User: How can a nanobody grip a surface that mixes acidic and basic side chains with aromatic rings and methionines? My target is a barstar family protein from Hymenobacter.

Target sequence: MVVVIDARQITDHVSFHTVFAQAFGFPEFYGKNMEAWIDCMSYLDQSTARMTTVHCEAGSAVTLRLDYAADFLERLPMIFQDLIECSAFVNWRRAVNNMPGILILAYHN

Starting nanobody: QVQLQESGGGLVQAGGSLRLSCAVSGITVSNYLMYWYRQAPGKQRELVAIIITAGSIGYADSAKGRFTISRDNTKNTVYLQMDNLKPEDTAVYYCNALSLADDYWGQGTQVTVSS

Predicted starting complex, target first:
């Protein structure tokens, strides 16, 4: 499964969270912080957690395709770094629970 | 051994209040997505409230403005304060703890709201 993020829509922390909340269907109570982002993204294969409306099959992964990624990195290097680190943390917390990773980052210009 | 024990249910008149407790042992509540669900006779189980590990709180439309979920990490307990109760709130209320590896349920506590 591939979810496409147009990184030109990300201009600050608020828009980062808005773009992801729209793309994955985060719940109305979404806290717009990286801890909440990690919770939402950790359960993409568990629809009963009610953390997203976009799901993958159990045992599968979601490819997060970042379009205009070089521009994103140049404009917002700290937000880009947060995305990388928190995506890695999502996969790591799944690994320590003997679960396969769920996020694959793909960069596209 | 993981246990979720609901308490605080009972019979109350419409307009009244109840506070439900979910006392948890064997896991740490702050590491879990914590839910309150309810099920009335002949109806499907429905979400009432959620508090996620990060502390963000959500409510079903039927609960908004009347119910408050909270978490006390020192007592390892989750609460549901229910105010301005209506007969349609009559149900068995369940506590649920969900993590990546685990999905635990309590036995439920009966809430009955009389007119």
């Amino acid at each position: 499964m591939v979810v496409v993020i147009d990184a030109r829509q990300i201009t600050d922390h608020v828009s980062f969270h808005t773009v992801f909340a729209q793309a994955f269907g985060f719940p109305e109570f979404y806290g717009k912080n990286m801890e909440a982002w990690i919770d939402c993204m950790s359960y993409l294969d568990q629809s009963t957690a009610r953390m997203t409306t976009v799901h993958c099959e159990a045992g599968s992964a979601v490819t997060l395709r970042l379009d205009y990624a070089a521009d994103f990195l140049e404009r917002l290097p700290m937000i880009f770094q947060d995305l990388i680190e928190c995506s890695a943390f999502v996969n790591w917390r799944r690994a320590v629970n003997n679960m396969p990773g769920i996020l694959i980052l793909a960069y596209h210009n | 051994q993981v246990q979720l024990q609901e308490s605080g249910g009972g019979l109350v008149q419409a307009g009244g209040s109840l506070r439900l407790s979910c006392a948890v042992s064997g896991i740490t509540v702050s590491n879990y997505l914590m839910y309150w669900y309810r099920q009335a006779p002949g109806k499907q189980r429905e979400l009432v409230a959620i508090i996620i590990t990060a502390g963000s709180i959500g409510y079903a439309d039927s609960a908004k403005g009347r119910f408050t979920i909270s978490r006390d990490n020192t007592k390892n307990t989750v609460y549901l304060q229910m105010d301005n109760l209506k007969p349609e709130d009559t149900a068995v209320y369940y506590c649920n703890a969900l993590s990546l590896a685990d999905d635990y349920w309590g036995q439920g506590t009966q809430v009955t709201v009389s007119s």

Expert: It has to cover the greasy parts while leaving buried polar groups with partners. On the target, the site includes helical D39, Y43, A49 and R94, and loop residues F29, R50 and M51. All structures and binding effects here are computed, not measured. Numbering is sequential along each chain, with no antibody scheme.

User: Would the L98->V mutant be predicted to bind less well than the starting design?

Expert: Yes, less well. Binder L98, in CDR3, rests against target A49. With valine, no dependable pose emerges, so I can only infer that the shorter side chain fits this spot poorly.

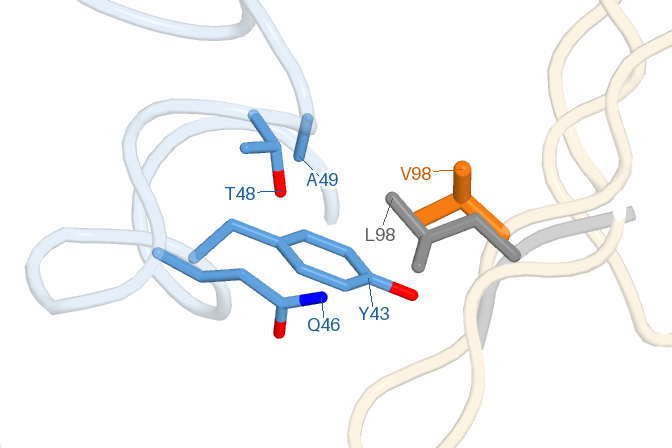
L98->V near target Y43, Q46 and A49, with the old side chain gray, the new one orange and target residues blue. Each close-up shows one of several predicted models, with close polar atoms joined by dashes; the text goes by what most predictions agree on, which may be fewer bonds.

User: If you tried L98->F, what would you anticipate?

Expert: A large predicted decline. The complex is too uncertain to show where the ring goes. Since smaller and larger hydrophobic residues both lose, leucine's shape probably matters beside target A49.

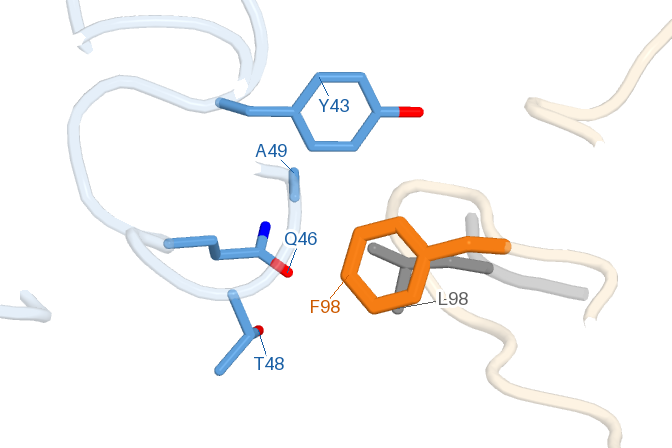
L98->F with target Y43, Q46, T48 and A49.

User: Is the I52->R mutant a weaker or stronger partner?

Expert: Much weaker, it appears from the prediction. Binder I52, in CDR2, lies against target A36, D39 and M51. Arginine might pair with the aspartate, but no reliable arrangement is found. It may be too long for this partly nonpolar space.

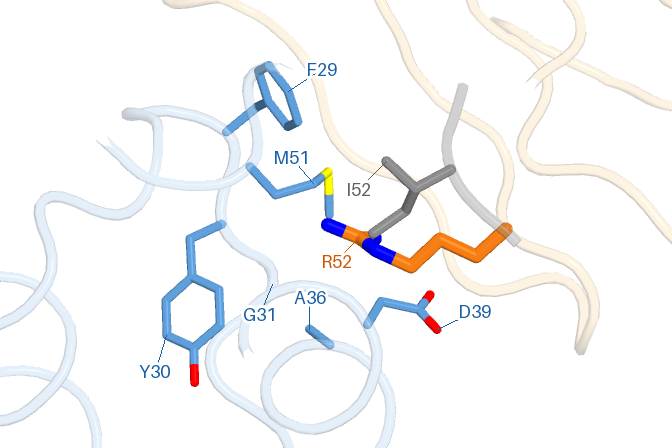
I52->R with target residues including A36, D39 and M51.

User: Would A54->S + G58->N + L98->N be expected to bind less well?

Expert: Yes, far less well. In CDR2, A54 touches target E35 and hydrogen bonds through its backbone to D39, while G58 grazes F29. The mutant's placement is unresolved. Losing L98 from target A49 is a plausible cause, but these substitutions cannot be judged separately.

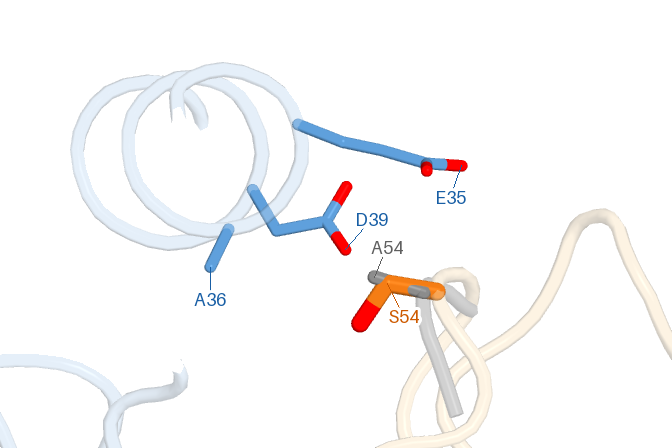
A54->S with target E35, A36 and D39.

User: What do you anticipate from S56->R?

Expert: A predicted decline. Binder S56, in CDR2, only brushes target F29 and G31. Arginine leaves the docking uncertain, and its charge may be unwelcome by that aromatic loop.

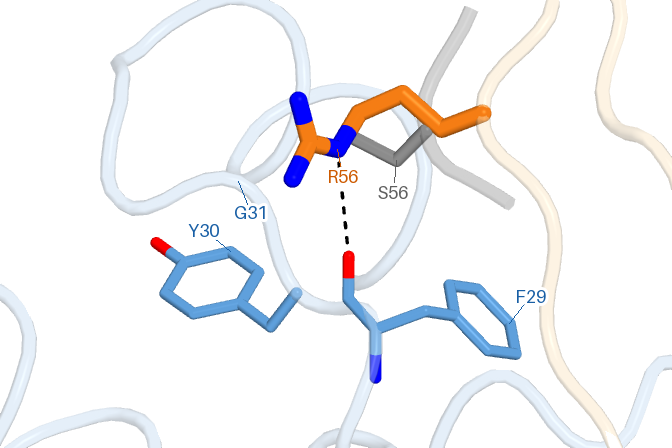
S56->R with target F29, Y30 and G31.

User: Does G58->W + S99->A make a weaker or stronger partner?

Expert: Weaker, by prediction. Binder G58 hardly meets target F29, and S99, in CDR3, skims Y43 and Q46. No trustworthy pose results. Tryptophan could crowd the interface, though the loss of the serine hydroxyl may also count.

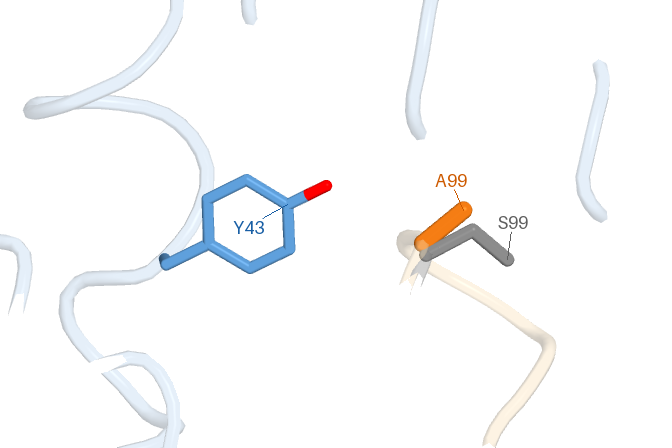
S99->A beside target Y43.

User: Would S99->T be expected to bind less well?

Expert: No, about as well. Threonine keeps a hydroxyl and the same faint touch on target Y43 and Q46. Binder T53, L98 and L100 add packing on target D39, Y43 and N97 respectively, without a clear benefit. The starting design remains the running best.

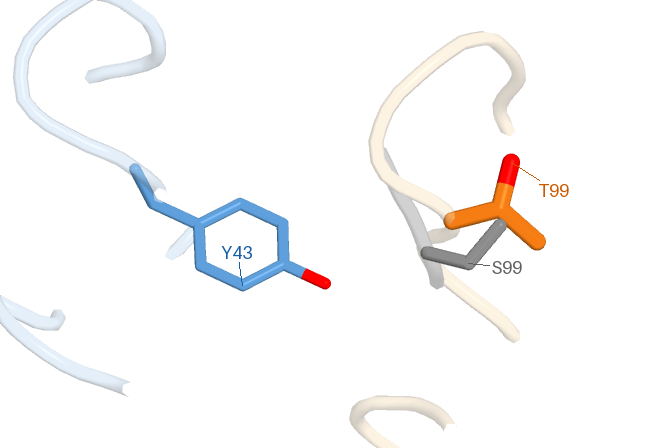
S99->T beside target Y43.

User: If you tried S56->L, what would follow?

Expert: A decline in predicted binding. Leucine might enlarge serine's marginal contact with target F29 and G31, yet the binder finds no convincing position. Adding hydrophobic bulk is apparently not sufficient here.

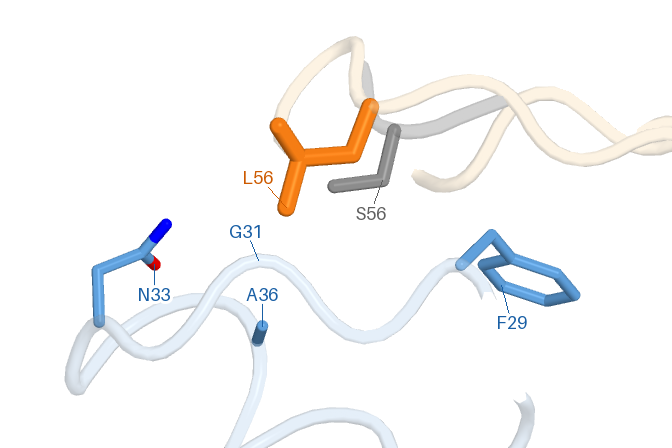
S56->L with target F29, G31, N33 and A36.

User: Is L33->G + S99->R weaker or stronger?

Expert: Far weaker, the prediction suggests. Binder L33, in CDR1, packs against target Y43 and M51, and glycine removes that side chain. Arginine meanwhile brings bulk and charge where S99 skims Y43 and Q46. With the geometry unsettled, either could be responsible.

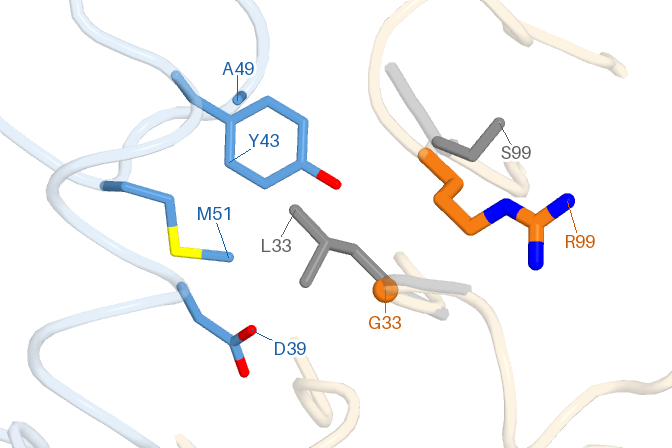
L33->G + S99->R with target D39, Y43, A49 and M51.

User: Would L33->A alone be predicted to bind less well?

Expert: Yes, far less well. No credible complex is modelled, and this time a single substitution is responsible. A methyl group probably cannot cover target Y43 and M51 as leucine does.

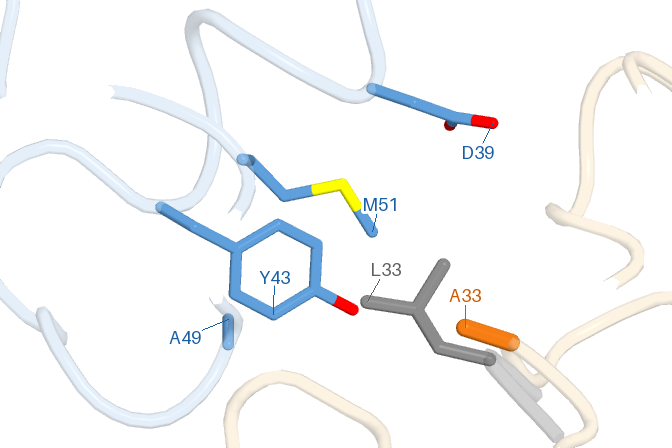
L33->A with target D39, Y43, A49 and M51.

User: What would you anticipate for L33->Y + Y35->R + I52->L?

Expert: A computed decline. Binder Y35, in CDR1, loses the phenol that packs on target A49 and hydrogen bonds to its backbone. The side chains on either side of target M51, L33 and I52, change shape too. The resulting pose is doubtful, and no one substitution can be blamed.

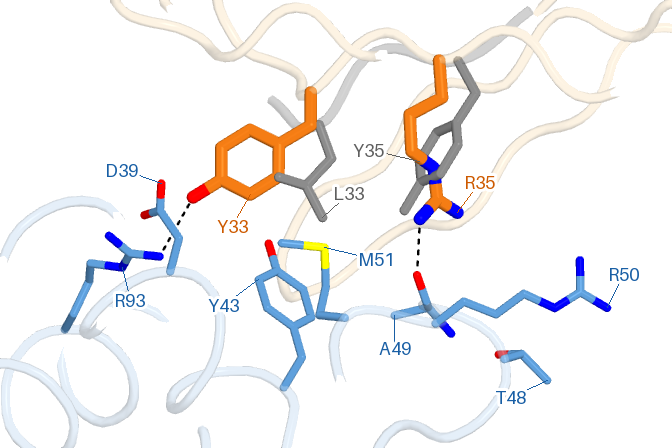
L33->Y + Y35->R with target residues including Y43, A49, R50 and M51.

User: Is L33->F + I57->A a weaker or stronger partner?

Expert: Stronger, it appears from the prediction. F33 keeps leucine's contacts with target Y43 and M51 and also reaches D39. Position 57, in CDR2, barely meets target F29 either way, but binder S56 now packs on it. Binder I52 leaves target A36, A54 leaves E35, and T53 loses its backbone hydrogen bond to D39. The broader ring is the likelier source of the gain, though it is not isolated. This mutant becomes the running best.

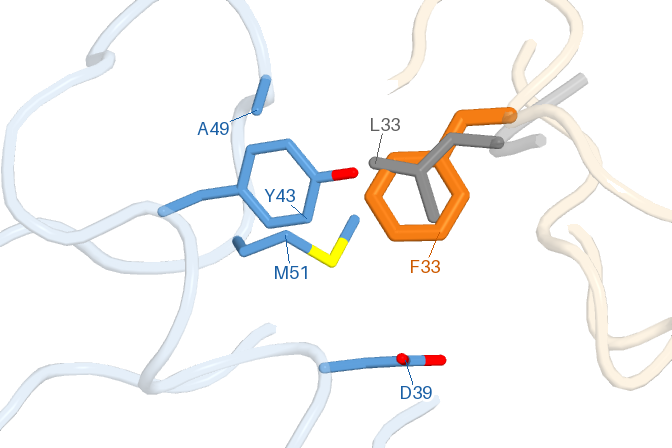
L33->F with target D39, Y43, A49 and M51.

User: Would L100->T be expected to bind less well than this running best?

Expert: Yes, much less well. Binder L100, in CDR3, nestles among target S42, Y43, R93, R94 and M99, with a backbone hydrogen bond to Y43. Threonine gives no secure pose, probably because it is too short to fill that pocket.

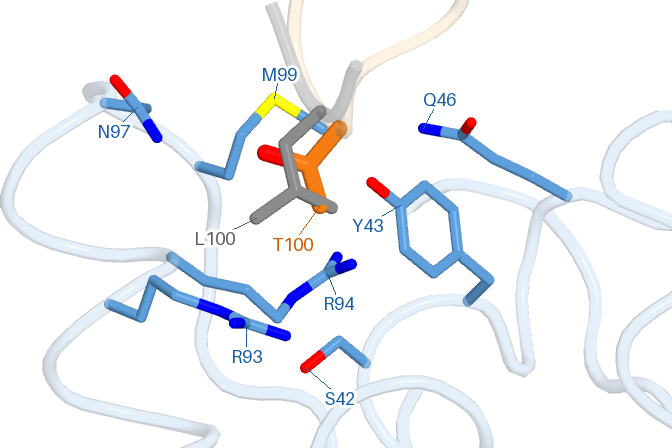
L100->T with target residues including Y43, R93, R94 and M99.

User: What do you anticipate from A54->S alone?

Expert: A predicted improvement, making this the running best. Neither alanine nor serine holds a steady target contact in this background, so the contacts do not explain the gain. The earlier loss with A54->S came alongside other substitutions and in a different background.

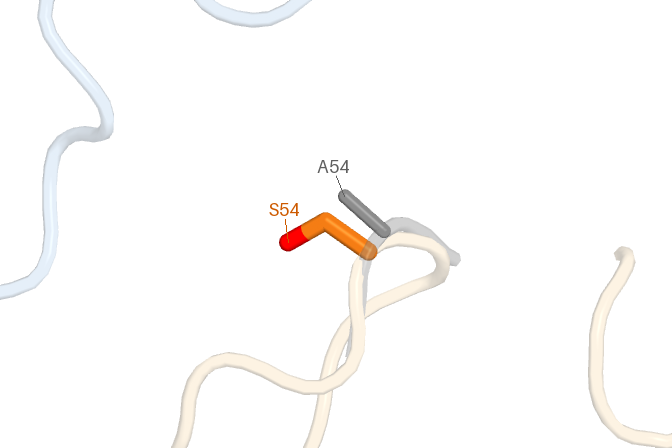
A54->S, with no target residue close enough to be drawn.

User: Is I52->T + A57->I + L100->Y weaker or stronger?

Expert: Stronger, in the prediction. Y100 packs on target Y43, R94, N97 and M99, hydrogen bonds to R93, and has backbone hydrogen bonds to Q46 as well as Y43. A ring with a polar tip plausibly suits a pocket lined by arginines.

Binder position 52 shifts from target F29, its contact in the running best, to M51, and the restored I57 only grazes F29. Binder S54 now touches target E35 and hydrogen bonds to D39 through both backbone and side chain. The substitutions share the credit, and all carry forward.

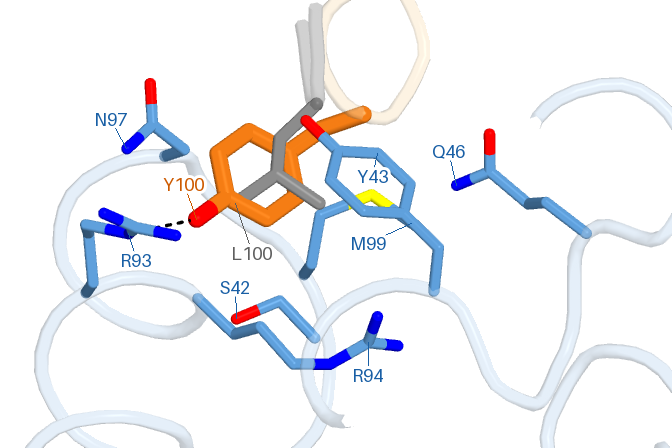
L100->Y with target residues including Y43, Q46, R93, R94, N97 and M99.

User: Would S56->M be predicted to bind less well?

Expert: No, better, and it becomes the running best. Serine packs only on target F29, whereas methionine extends across F29, Y30, G31, A36 and D39. Binder Y100 also gains contact with target S42. An uncharged, unbranched chain may follow this surface better than arginine or leucine, although those were tried in the starting background.

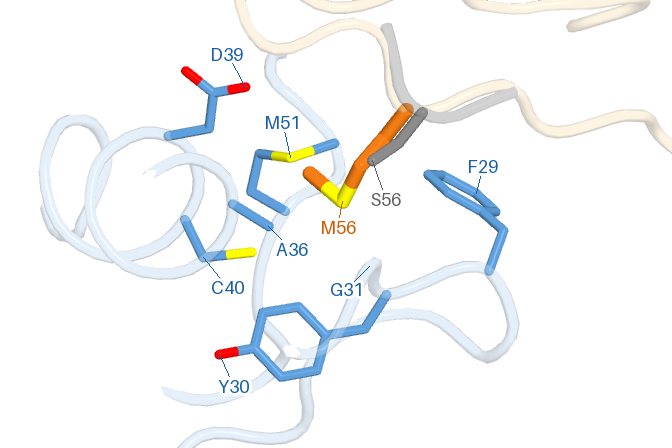
S56->M with target residues including F29, Y30, G31, A36 and D39.

User: If you tried I57->M + G58->L + Y100->F, what would you anticipate?

Expert: A large predicted decline. F100 stays in the pocket with its backbone hydrogen bonds but has no hydroxyl for target R93. M57 still hardly touches target F29, while L58 reaches P27 and M51. Binder I50 gains target M51 and K64 gains F29, but I50 and M56 both lose F29, and Y37 loses its packing on R50. Crowding by L58, the missing hydroxyl or both could explain the loss.

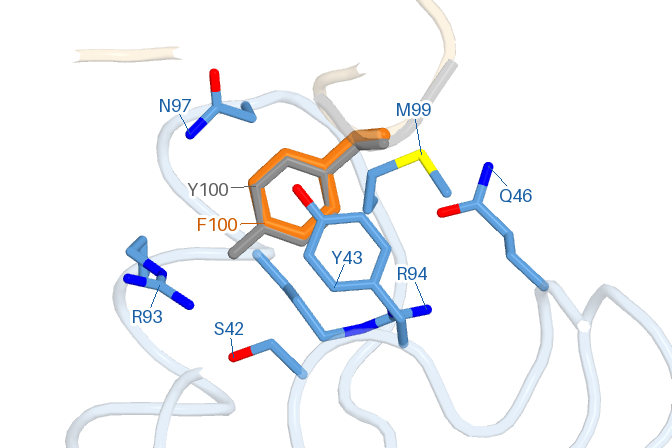
Y100->F with target residues including Y43, R93, R94 and M99.

User: Which design comes out best overall?

Expert: The one carrying L33->F + I52->T + A54->S + S56->M + L100->Y. It is predicted to bind far better than the start, with a confidently modelled interface.

Final sequence: QVQLQESGGGLVQAGGSLRLSCAVSGITVSNYFMYWYRQAPGKQRELVAIITTSGMIGYADSAKGRFTISRDNTKNTVYLQMDNLKPEDTAVYYCNALSYADDYWGQGTQVTVSS

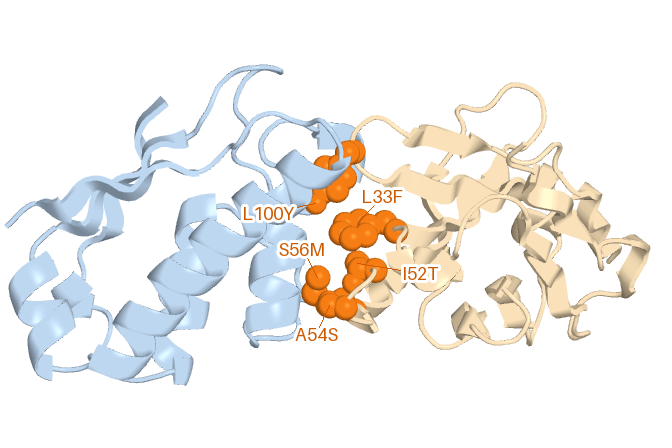
The whole final complex, with the target pale blue, the binder pale orange and side chains that differ from the start as orange spheres.

User: What does this target want from a binder?

Expert: The predictions favor substantial side chains on its hydrophobic patches. Binder F33 covers target Y43 and M51, L98 fits against A49, and flexible M56 lies along the F29 loop. At binder position 100, they favor filling the pocket by target R93 and R94, with the best design using tyrosine to add a hydrogen bond.

Around target D39, that design has small hydroxyl residues, T52, T53 and S54, all hydrogen bonding to it. It also keeps binder Y35 bonded to the A49 backbone, Y37 bonded to R50, L47 against R50 and I50 against F29. Binder K64 forms a salt bridge with target E28, although binder D61 places a like charge near that glutamate.

The predictions argue against alanine at binder position 33, threonine at 100, valine or phenylalanine at 98, arginine at 52, and arginine or leucine at 56. They also lean toward keeping G58, though every replacement there comes with other substitutions.